Residue swaps in a minibinder against a CinA C-terminal domain-containing protein

The target is a CinA C-terminal domain-containing protein from Flavobacteriales.

Target sequence: MIKTIFDLLNSKKLTISVAESITGGALSNQLMSLAGSSSFFKGSVVTYSDESKIEILKIEKEKIRKHSAVSQQISALMASNVKNLFKSDIGFSTTGNAGPGLNDEKSKLGELYISFYYEGETNTKFFKLGSDRESNINKAVRVSLDFILQNLNE

Starting minibinder: SEEEKMKALKKVVEKMKDLADAIEKKLENGDIFADGIEEELEDRQDNIIGAFYRLLFKIKGDTKELKKEFRKYNDRATDLISEVIKARQ

The two are predicted to dock like this:
């Protein structure tokens, strides 16, 4: 998947930035894994805590309280705001609960939201995750790479 | 030729369906406990995904139905791999 993303982003002359929560930098590591990835990868932030989403990505505290950090709404804001932070063409986000704890009362264990923001449009996808933390993080990275490919071919 | 590219794309869609069918059969038979099977299945899916979008990018014709079909089989394979991981725990 990475080689195809590399070729597509370069061919389209598009740049991407990433806001990671559940994936903890693992998605960014994949995106930069090939030599020359600096041509499209502008950077990323790991906004693991709610406070980091508020302070780094400038997401309103009330929206996190209303929707949960693990939600379609916050995932979409993470993607659009990281794009603005790095001045990239595309913003991408991951937020979810790998387990064993819940982020808050409104989220459920084993939930994943990913978002792709481009030219004012946001596409968000939801996945159920399992009970194993390491497997959940691996799945979150794999489905994110697939979702990037899907959106680059739209 | 565009016709050859479209035929190749159809073959990649069929490979994803065949992978999903193979995983389902492994689950039915309990053939899911070999060392490294989770990574093997994930790598096979990831390679098919990469091949699909590489071909799709090069095709100028209408691919709407093939994209829809591929998404269906790919989502099924994703769910089946998740079931393998769960059953091994």
């Amino acid at each position: 998947m990475i080689k195809t993303i590399f070729d597509l982003l370069n061919s389209k002359k598009l740049t991407i930035s990433v806001a990671e929560s559940i994936t903890g930098g693992a998605l960014s590591n994949q995106l930069m894994s090939l030599a020359g990835s600096s041509s499209f990868f502008k950077g990323s932030v790991v906004t693991y805590s709610d406070e980091s989403k508020i302070e780094i990505l400038k997401i309103e505290k009330e929206k996190i309280r209303k929707h949960s950090a693990v939600s379609q709404q916050i995932s979409a804001l993470m993607a659009s705001n990281v794009k603005n932070l790095f001045k990239s063409d595309i913003g991408f986000s991951t937020t979810g609960n790998a387990g064993p704890g819940l982020n808050d009362e409104k989220s459920k264990l084993g939930e994943l939201y990913i978002s792709f923001y481009y030219e004012g449009e946001t596409n968000t996808k939801f996945f159920k995750l399992g009970s194993d933390r390491e497997s959940n993080i691996n799945k979150a990275v794999r489905v994110s790479l697939d979702f990037i490919l899907q959106n680059l071919n739209e | 030729s565009e016709e050859e590219k479209m035929k190749a794309l159809k073959k990649v869609v069929e490979k994803m369906k065949d992978l999903a069918d193979a995983i389902e059969k492994k689950l039915e038979n309990g053939d899911i406990f070999a060392d490294g099977i989770e990574e093997e299945l994930e790598d096979r899916q990831d390679n098919i995904i990469g091949a699909f979008y590489r071909l799709l990018f090069k095709i100028k014709g209408d691919t709407k139905e093939l994209k829809k079909e591929f998404r269906k089989y790919n989502d099924r394979a994703t769910d089946l791999i998740s079931e393998v991981i769960k059953a091994r725990q």

All structures and binding changes described here are computational predictions, not measurements.

Round 1. With K86E, the design is predicted to bind better. Binder Lys86, in helix 3, has no lasting partner, whereas glutamate rests against target Gly130 and Ser131 and hydrogen-bonds to the serine's backbone and side chain. A carboxylate probably suits this loop because it can accept hydrogen bonds, which lysine's charged amine cannot. Binder Gln89 meanwhile moves from target Ser131 to Asp132. The swap is kept.

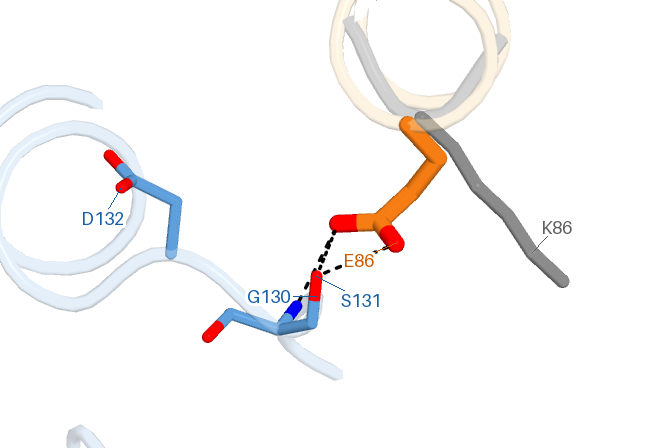
K86E beside target Gly130, Ser131 and Asp132, with the old side chain in gray, the new one in orange and target residues in blue. Each close-up shows one of several predicted models, with close polar atoms joined by dashes; the text goes by what most predictions agree on, which may be fewer bonds.

Round 2. R54Y raises computed binding. In the best design so far, Arg54 in helix 2 only grazes target Lys3 and Thr4, and tyrosine merely brushes Thr4. These faint contacts do not explain the gain. The swap is carried forward.

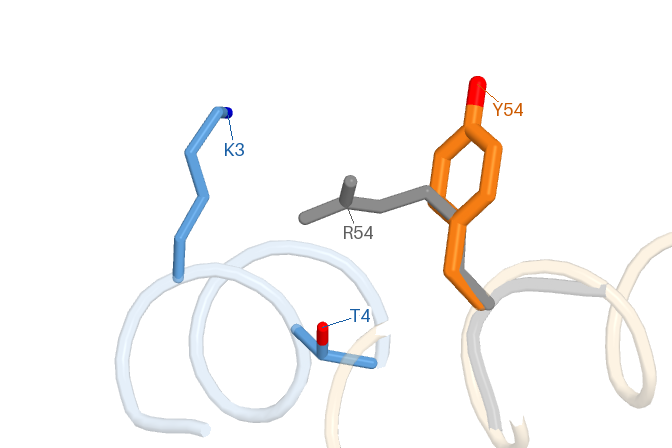
R54Y near target Lys3 and Thr4.

Round 3. K25E leaves predicted affinity about the same. Neither side chain at this helix 1 position engages the target, which may be why the charge reversal matters little. Lys25 stays.

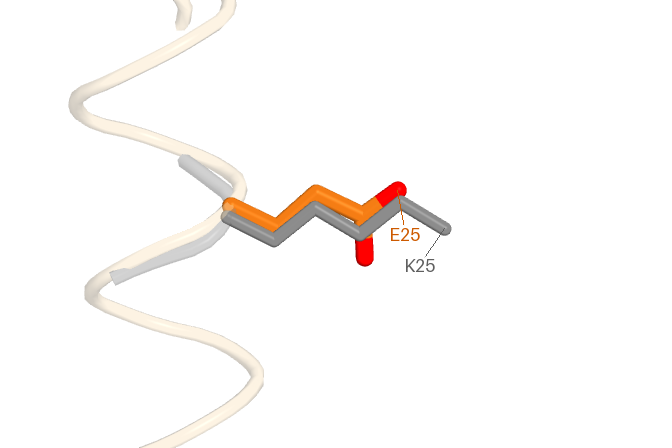
K25E, with no target residue close enough to draw.

Round 4. A22E comes out level in the prediction. Also in helix 1, the longer, charged glutamate finds no steady partner on the target, just as alanine finds none. The swap is not kept.

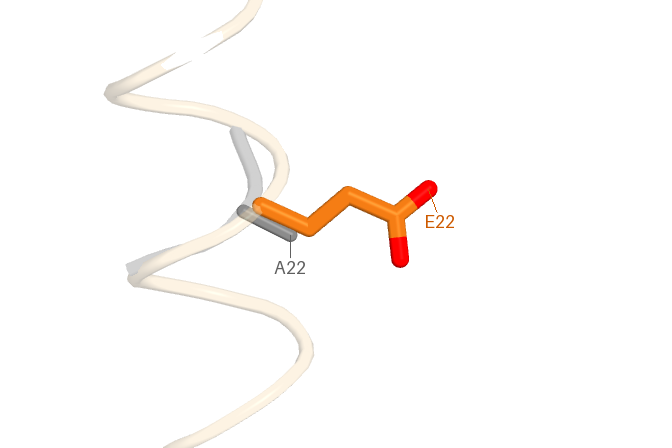
A22E, with no target residue within drawing range.

Round 5. After I85T, computed binding is essentially unchanged. Isoleucine and the smaller, polar threonine both skim target Ser135 from helix 3, so neither seems to contribute much. The binder retains Ile85.

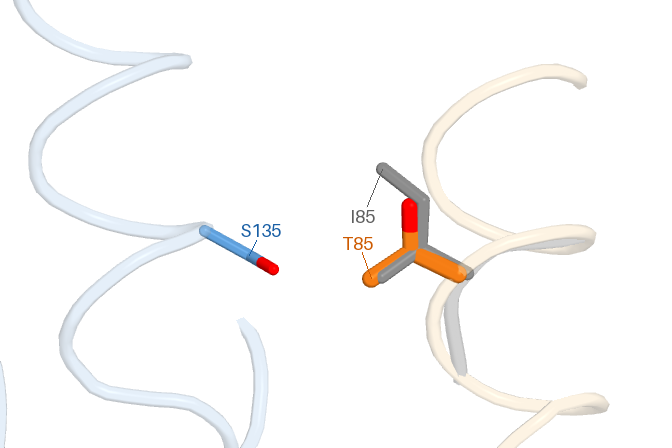
I85T next to target Ser135.

Round 6. E42Y/S82D/V84I gives a poorer predicted binder. Binder Glu42, in helix 2, hydrogen-bonds to target Asn138 and, through its own backbone, to Arg142; tyrosine only lies against Arg142. In helix 3, Asp82 turns serine's hydrogen bond with target Lys139 into a salt bridge, while position 84 stays off the interface. Binder Asp75 also loses its salt bridge to target Lys125. The lost polar contacts may outweigh the gains, but no single swap can be blamed. All are dropped.

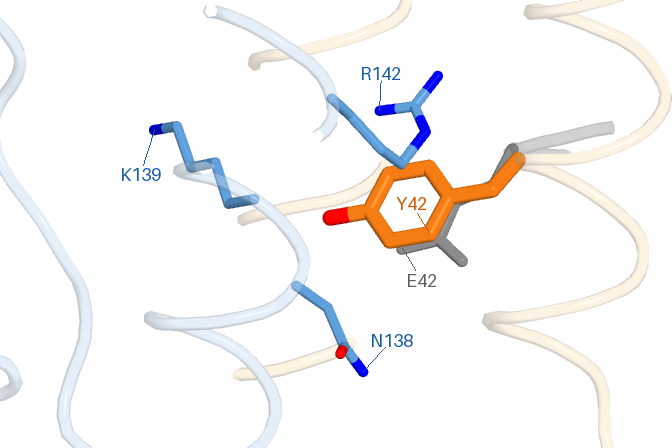
E42Y among target Asn138, Lys139 and Arg142.

Round 7. D46W sends computed binding sharply down. Binder Asp46, in helix 2, sits against target Met1 and forms a salt bridge with Arg142. Tryptophan touches both and reaches target Leu145, but cannot pair with the charge. The binder shifts, and its Glu42 leaves target Asn138 and Arg142 for Lys139, while its Asp43 takes up Arg142. Added hydrophobic contact apparently cannot make up for the original arrangement, and Asp46 stays.

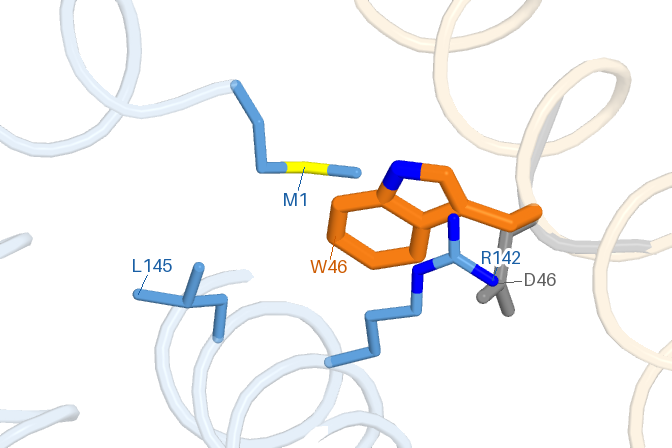
D46W with target Met1, Arg142 and Leu145, the old binder laid onto the new pose.

Round 8. With E42K, predicted affinity is much lower. Lysine still hydrogen-bonds to target Asn138 and touches Arg142, but the backbone bond to Arg142 disappears. Farther along helix 2, binder Ile49, Gly50 and Phe57 lose contacts with target Asp146, Thr4 and Ser11, respectively. A positive charge probably sits poorly beside target Lys139 and Arg142. The swap is rejected.

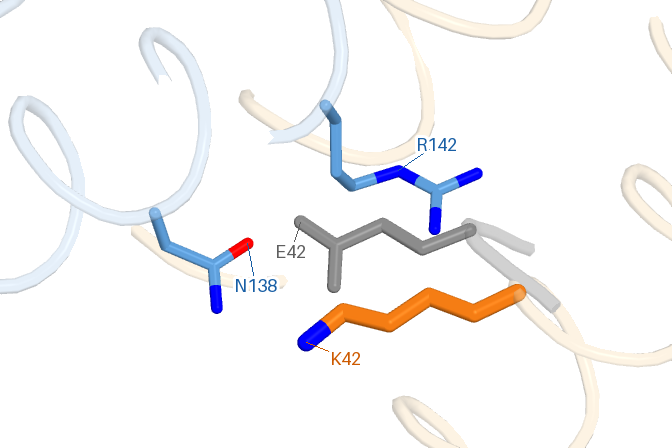
E42K beside target Asn138 and Arg142.

Round 9. E65K makes no appreciable difference to computed binding. This helix 3 position has no persistent target contact with either charge, and the best design so far stands.

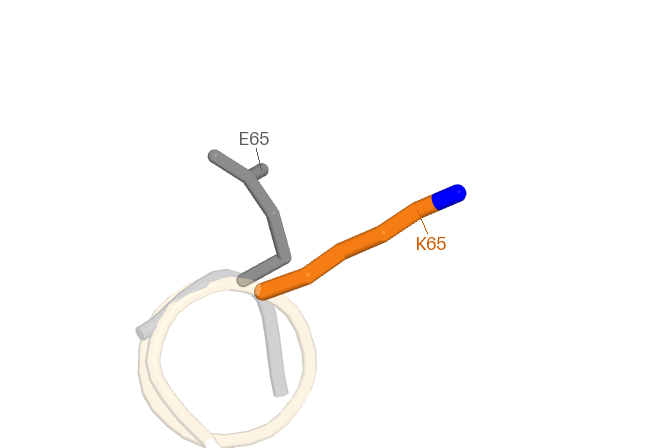
E65K, with no target residue near enough to show.

Round 10. The R71L variant is predicted to bind far worse. Binder Arg71, in helix 3, has only glancing contact with target Gln150 and Glu154, yet with leucine the binder cannot be placed reliably. Losing a positive charge near the target's acidic end could matter, but the contacts do not account for so large a drop. Arg71 is retained.

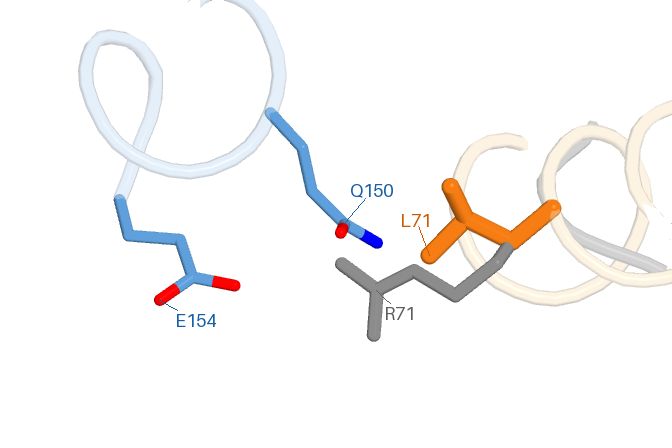
R71L with target Gln150 and Glu154.

Round 11. E42Q/D75E/E86Y comes out far behind in the prediction. Binder Gln42 still touches target Arg142 but lacks glutamate's hydrogen bonds, while Glu75 preserves the salt bridge to target Lys125. Tyr86 gives up the bonds to target Ser131 for others to Asn136 and the Gly130 backbone. Helix 2 also loses contacts with target Met1, Thr4 and Asp146. Removing the carboxylates at 42 and 86 is a plausible cause, though the effects cannot be separated. None of the swaps is kept.

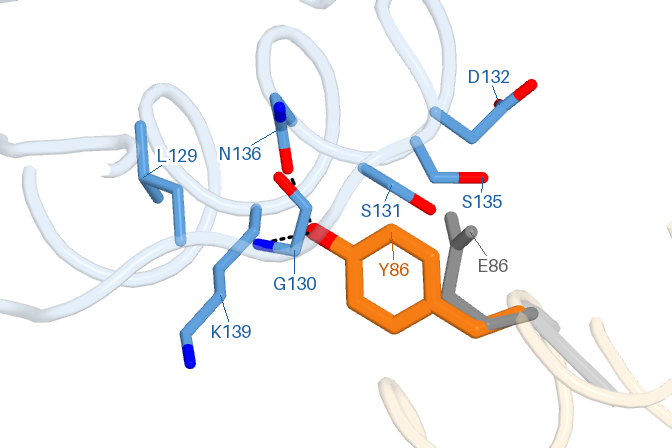
E86Y near target Gly130, Ser131, Ser135 and Asn136, the old binder laid onto the new pose.

Round 12. D46K lowers predicted affinity. Lysine lies along target Met1 and Arg142, replacing a salt bridge with neighbouring like charges. Binder Glu42 now pairs with Arg142 but loses its earlier hydrogen bonds. As with tryptophan, the loss of the acid at 46 is the likely cost, and the swap is discarded.

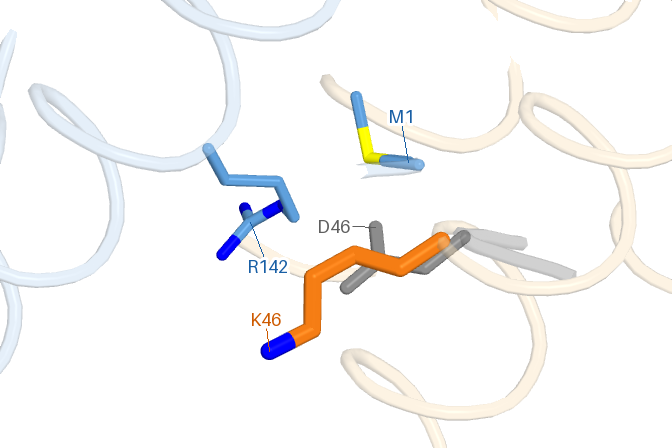
D46K against target Met1 and Arg142.

Round 13. Y53T makes a much poorer predicted binder. Binder Tyr53, in helix 2, spreads across target Leu149, Gln150 and Asn153. Threonine hydrogen-bonds to Asn153 and touches target Thr4 and Leu8 instead, while binder Asp75 ends up near the like-charged target Asp146. The small side chain seems unable to replace the ring's broad packing, which may help seat the whole binder. Tyr53 stays.

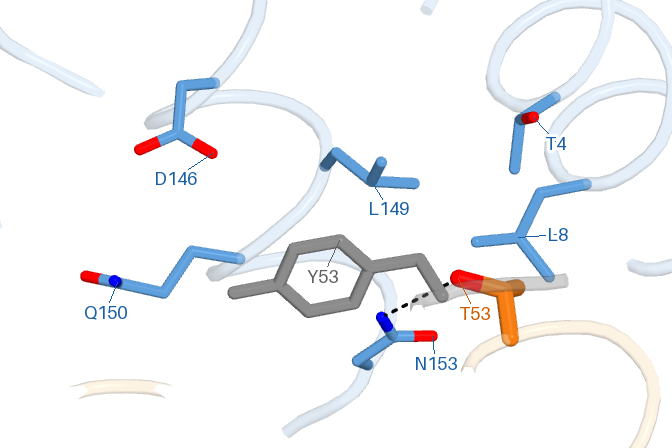
Y53T among target Thr4, Leu8, Leu149, Gln150 and Asn153.

Round 14. With I32V/L56A/I59T, computed binding goes up. Binder loop positions 32 and 59 have no steady target contact before or after. In helix 2, Leu56 rests on target Asn153, which alanine hardly reaches. Binder Lys67 gains a hydrogen bond to the Asn153 backbone, and binder Phe57 gains contact with target Lys12. Trimming position 56 may let this region settle more closely, but that swap is not tested alone. All three are carried forward.

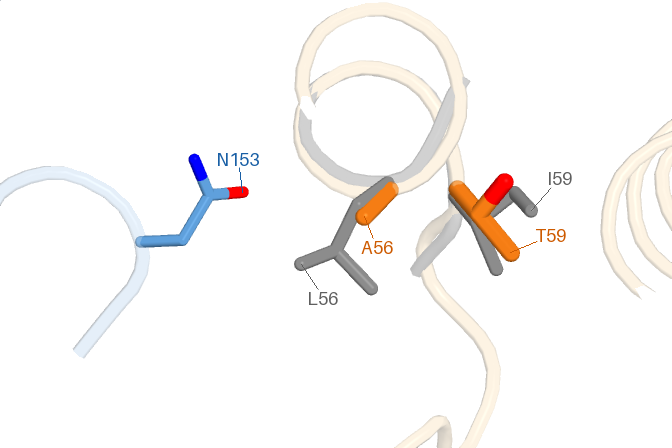
L56A and I59T with target Asn153.

Round 15. K67R is predicted to bind about as well as the best design so far. In helix 3, lysine's hydrogen bond to the backbone of target Asn153 gives way to a salt bridge between arginine and target Glu154. The exchange appears even, and Lys67 remains.

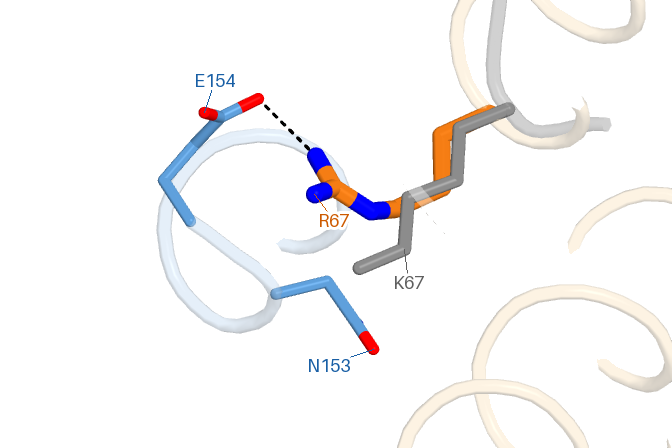
K67R beside target Asn153 and Glu154.

Round 16. With E38P, predicted affinity holds steady. Binder Glu38, in helix 2, only brushes target Ser135, and proline has no lasting contact. Proline often disrupts helices but seems tolerated here. It is not adopted.

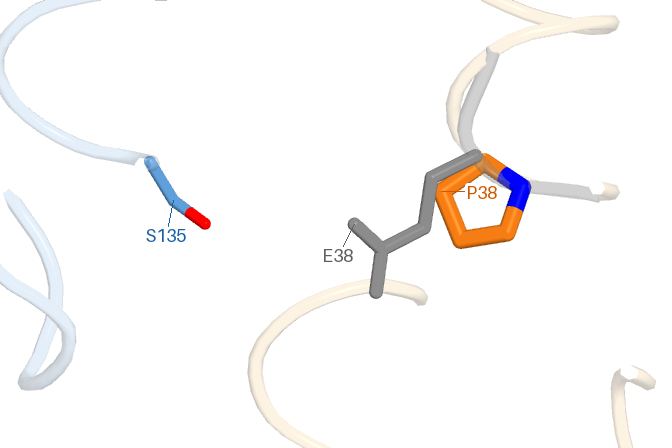
E38P near target Ser135.

Round 17. D46Y falls far behind in the prediction. Tyrosine touches target Met1 and Arg142 without aspartate's salt bridge. As with tryptophan, the binder shifts, pairing its Glu42 with target Lys139 and its Asp43 with Arg142. Every replacement tried at 46 removes the negative charge, and aromatic bulk seems to add a further penalty. Asp46 is retained.

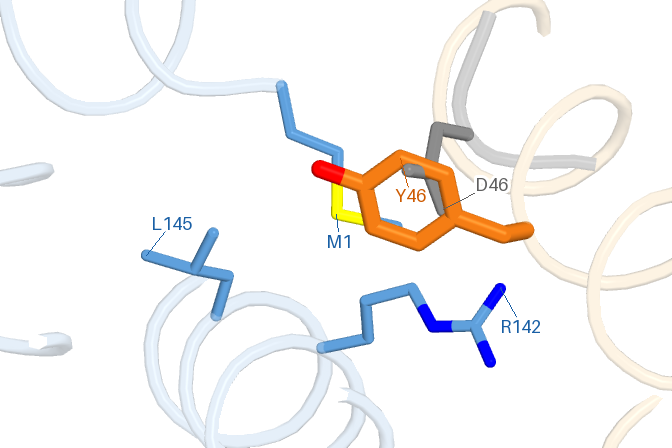
D46Y with target Met1, Arg142 and Leu145.

Round 18. A22Q/E42Y/G50D is predicted to bind worse. Binder position 22 stays off the interface, and Tyr42 keeps the backbone bond to target Arg142 but loses the bond to Asn138. In helix 2, Gly50 bonds to target Thr4 through its backbone; aspartate uses its side chain and also engages target Met1. Binder Gln45, Asp46 and Ile49 lose contacts with target Arg142, Met1 and Asp146, respectively. Crowding at 50 or the lost acid at 42 could be responsible. The swaps are dropped.

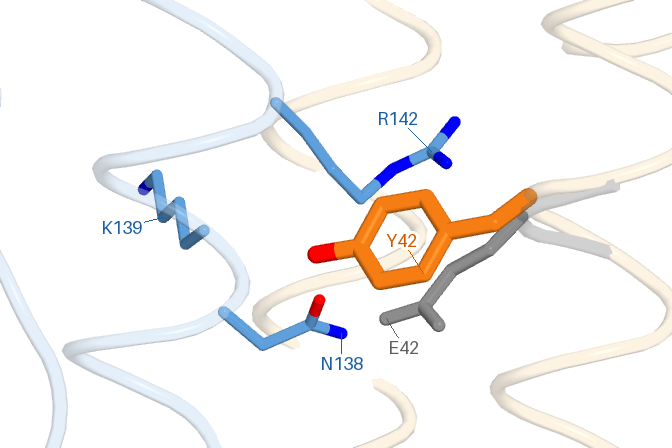
E42Y beside target Asn138, Lys139 and Arg142.

The best design overall comes from round 14 and carries I32V/R54Y/L56A/I59T/K86E. It is predicted to bind far better than the starting design, and its interface is modelled with confidence.

Final minibinder: SEEEKMKALKKVVEKMKDLADAIEKKLENGDVFADGIEEELEDRQDNIIGAFYYLAFKTKGDTKELKKEFRKYNDRATDLISEVIEARQ

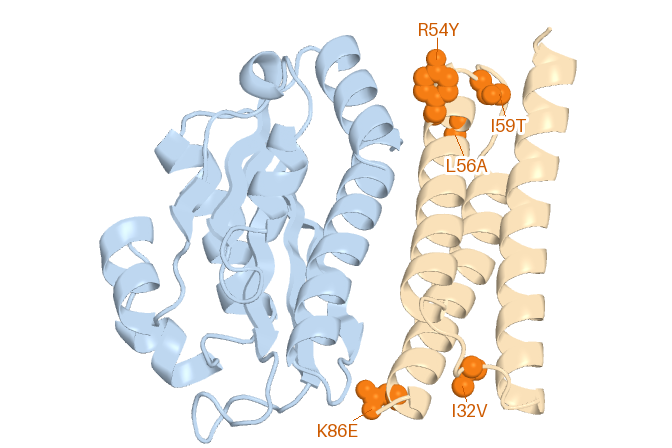
The final complex, with the target pale blue, the binder pale orange and side chains that differ from the start as orange spheres.

The predictions favor a binder whose helix 2 presents acids, Glu42 and Asp46, to the target patch around Asn138 and Arg142, with Gln45 adding a hydrogen bond. Farther along, they favor broad packing by Tyr53 over target Leu149, Gln150 and Asn153. Binder Ile49 against target Met1 and Asp146, and binder Phe57 against target Leu8, Ser11 and Lys12, extend that surface, though neither is varied. Tyrosine is preferred to arginine at 54 for unclear reasons, and alanine at 56 is supported only as part of a group.

On helix 3, the predictions favor Glu86 as a hydrogen-bond acceptor for target Ser131, and Arg71 over leucine despite its faint contacts. Lysine and arginine serve equally at 67, while binder Asn74, Asp75 and Ser82 supply polar partners for target Asp146, Lys125 and Lys139, respectively. The predictions disfavor lysine at 42 or 46, bulky aromatics at 46 and a small side chain such as threonine at 53. Charge changes away from the interface, at 22, 25 and 65, bring no predicted benefit.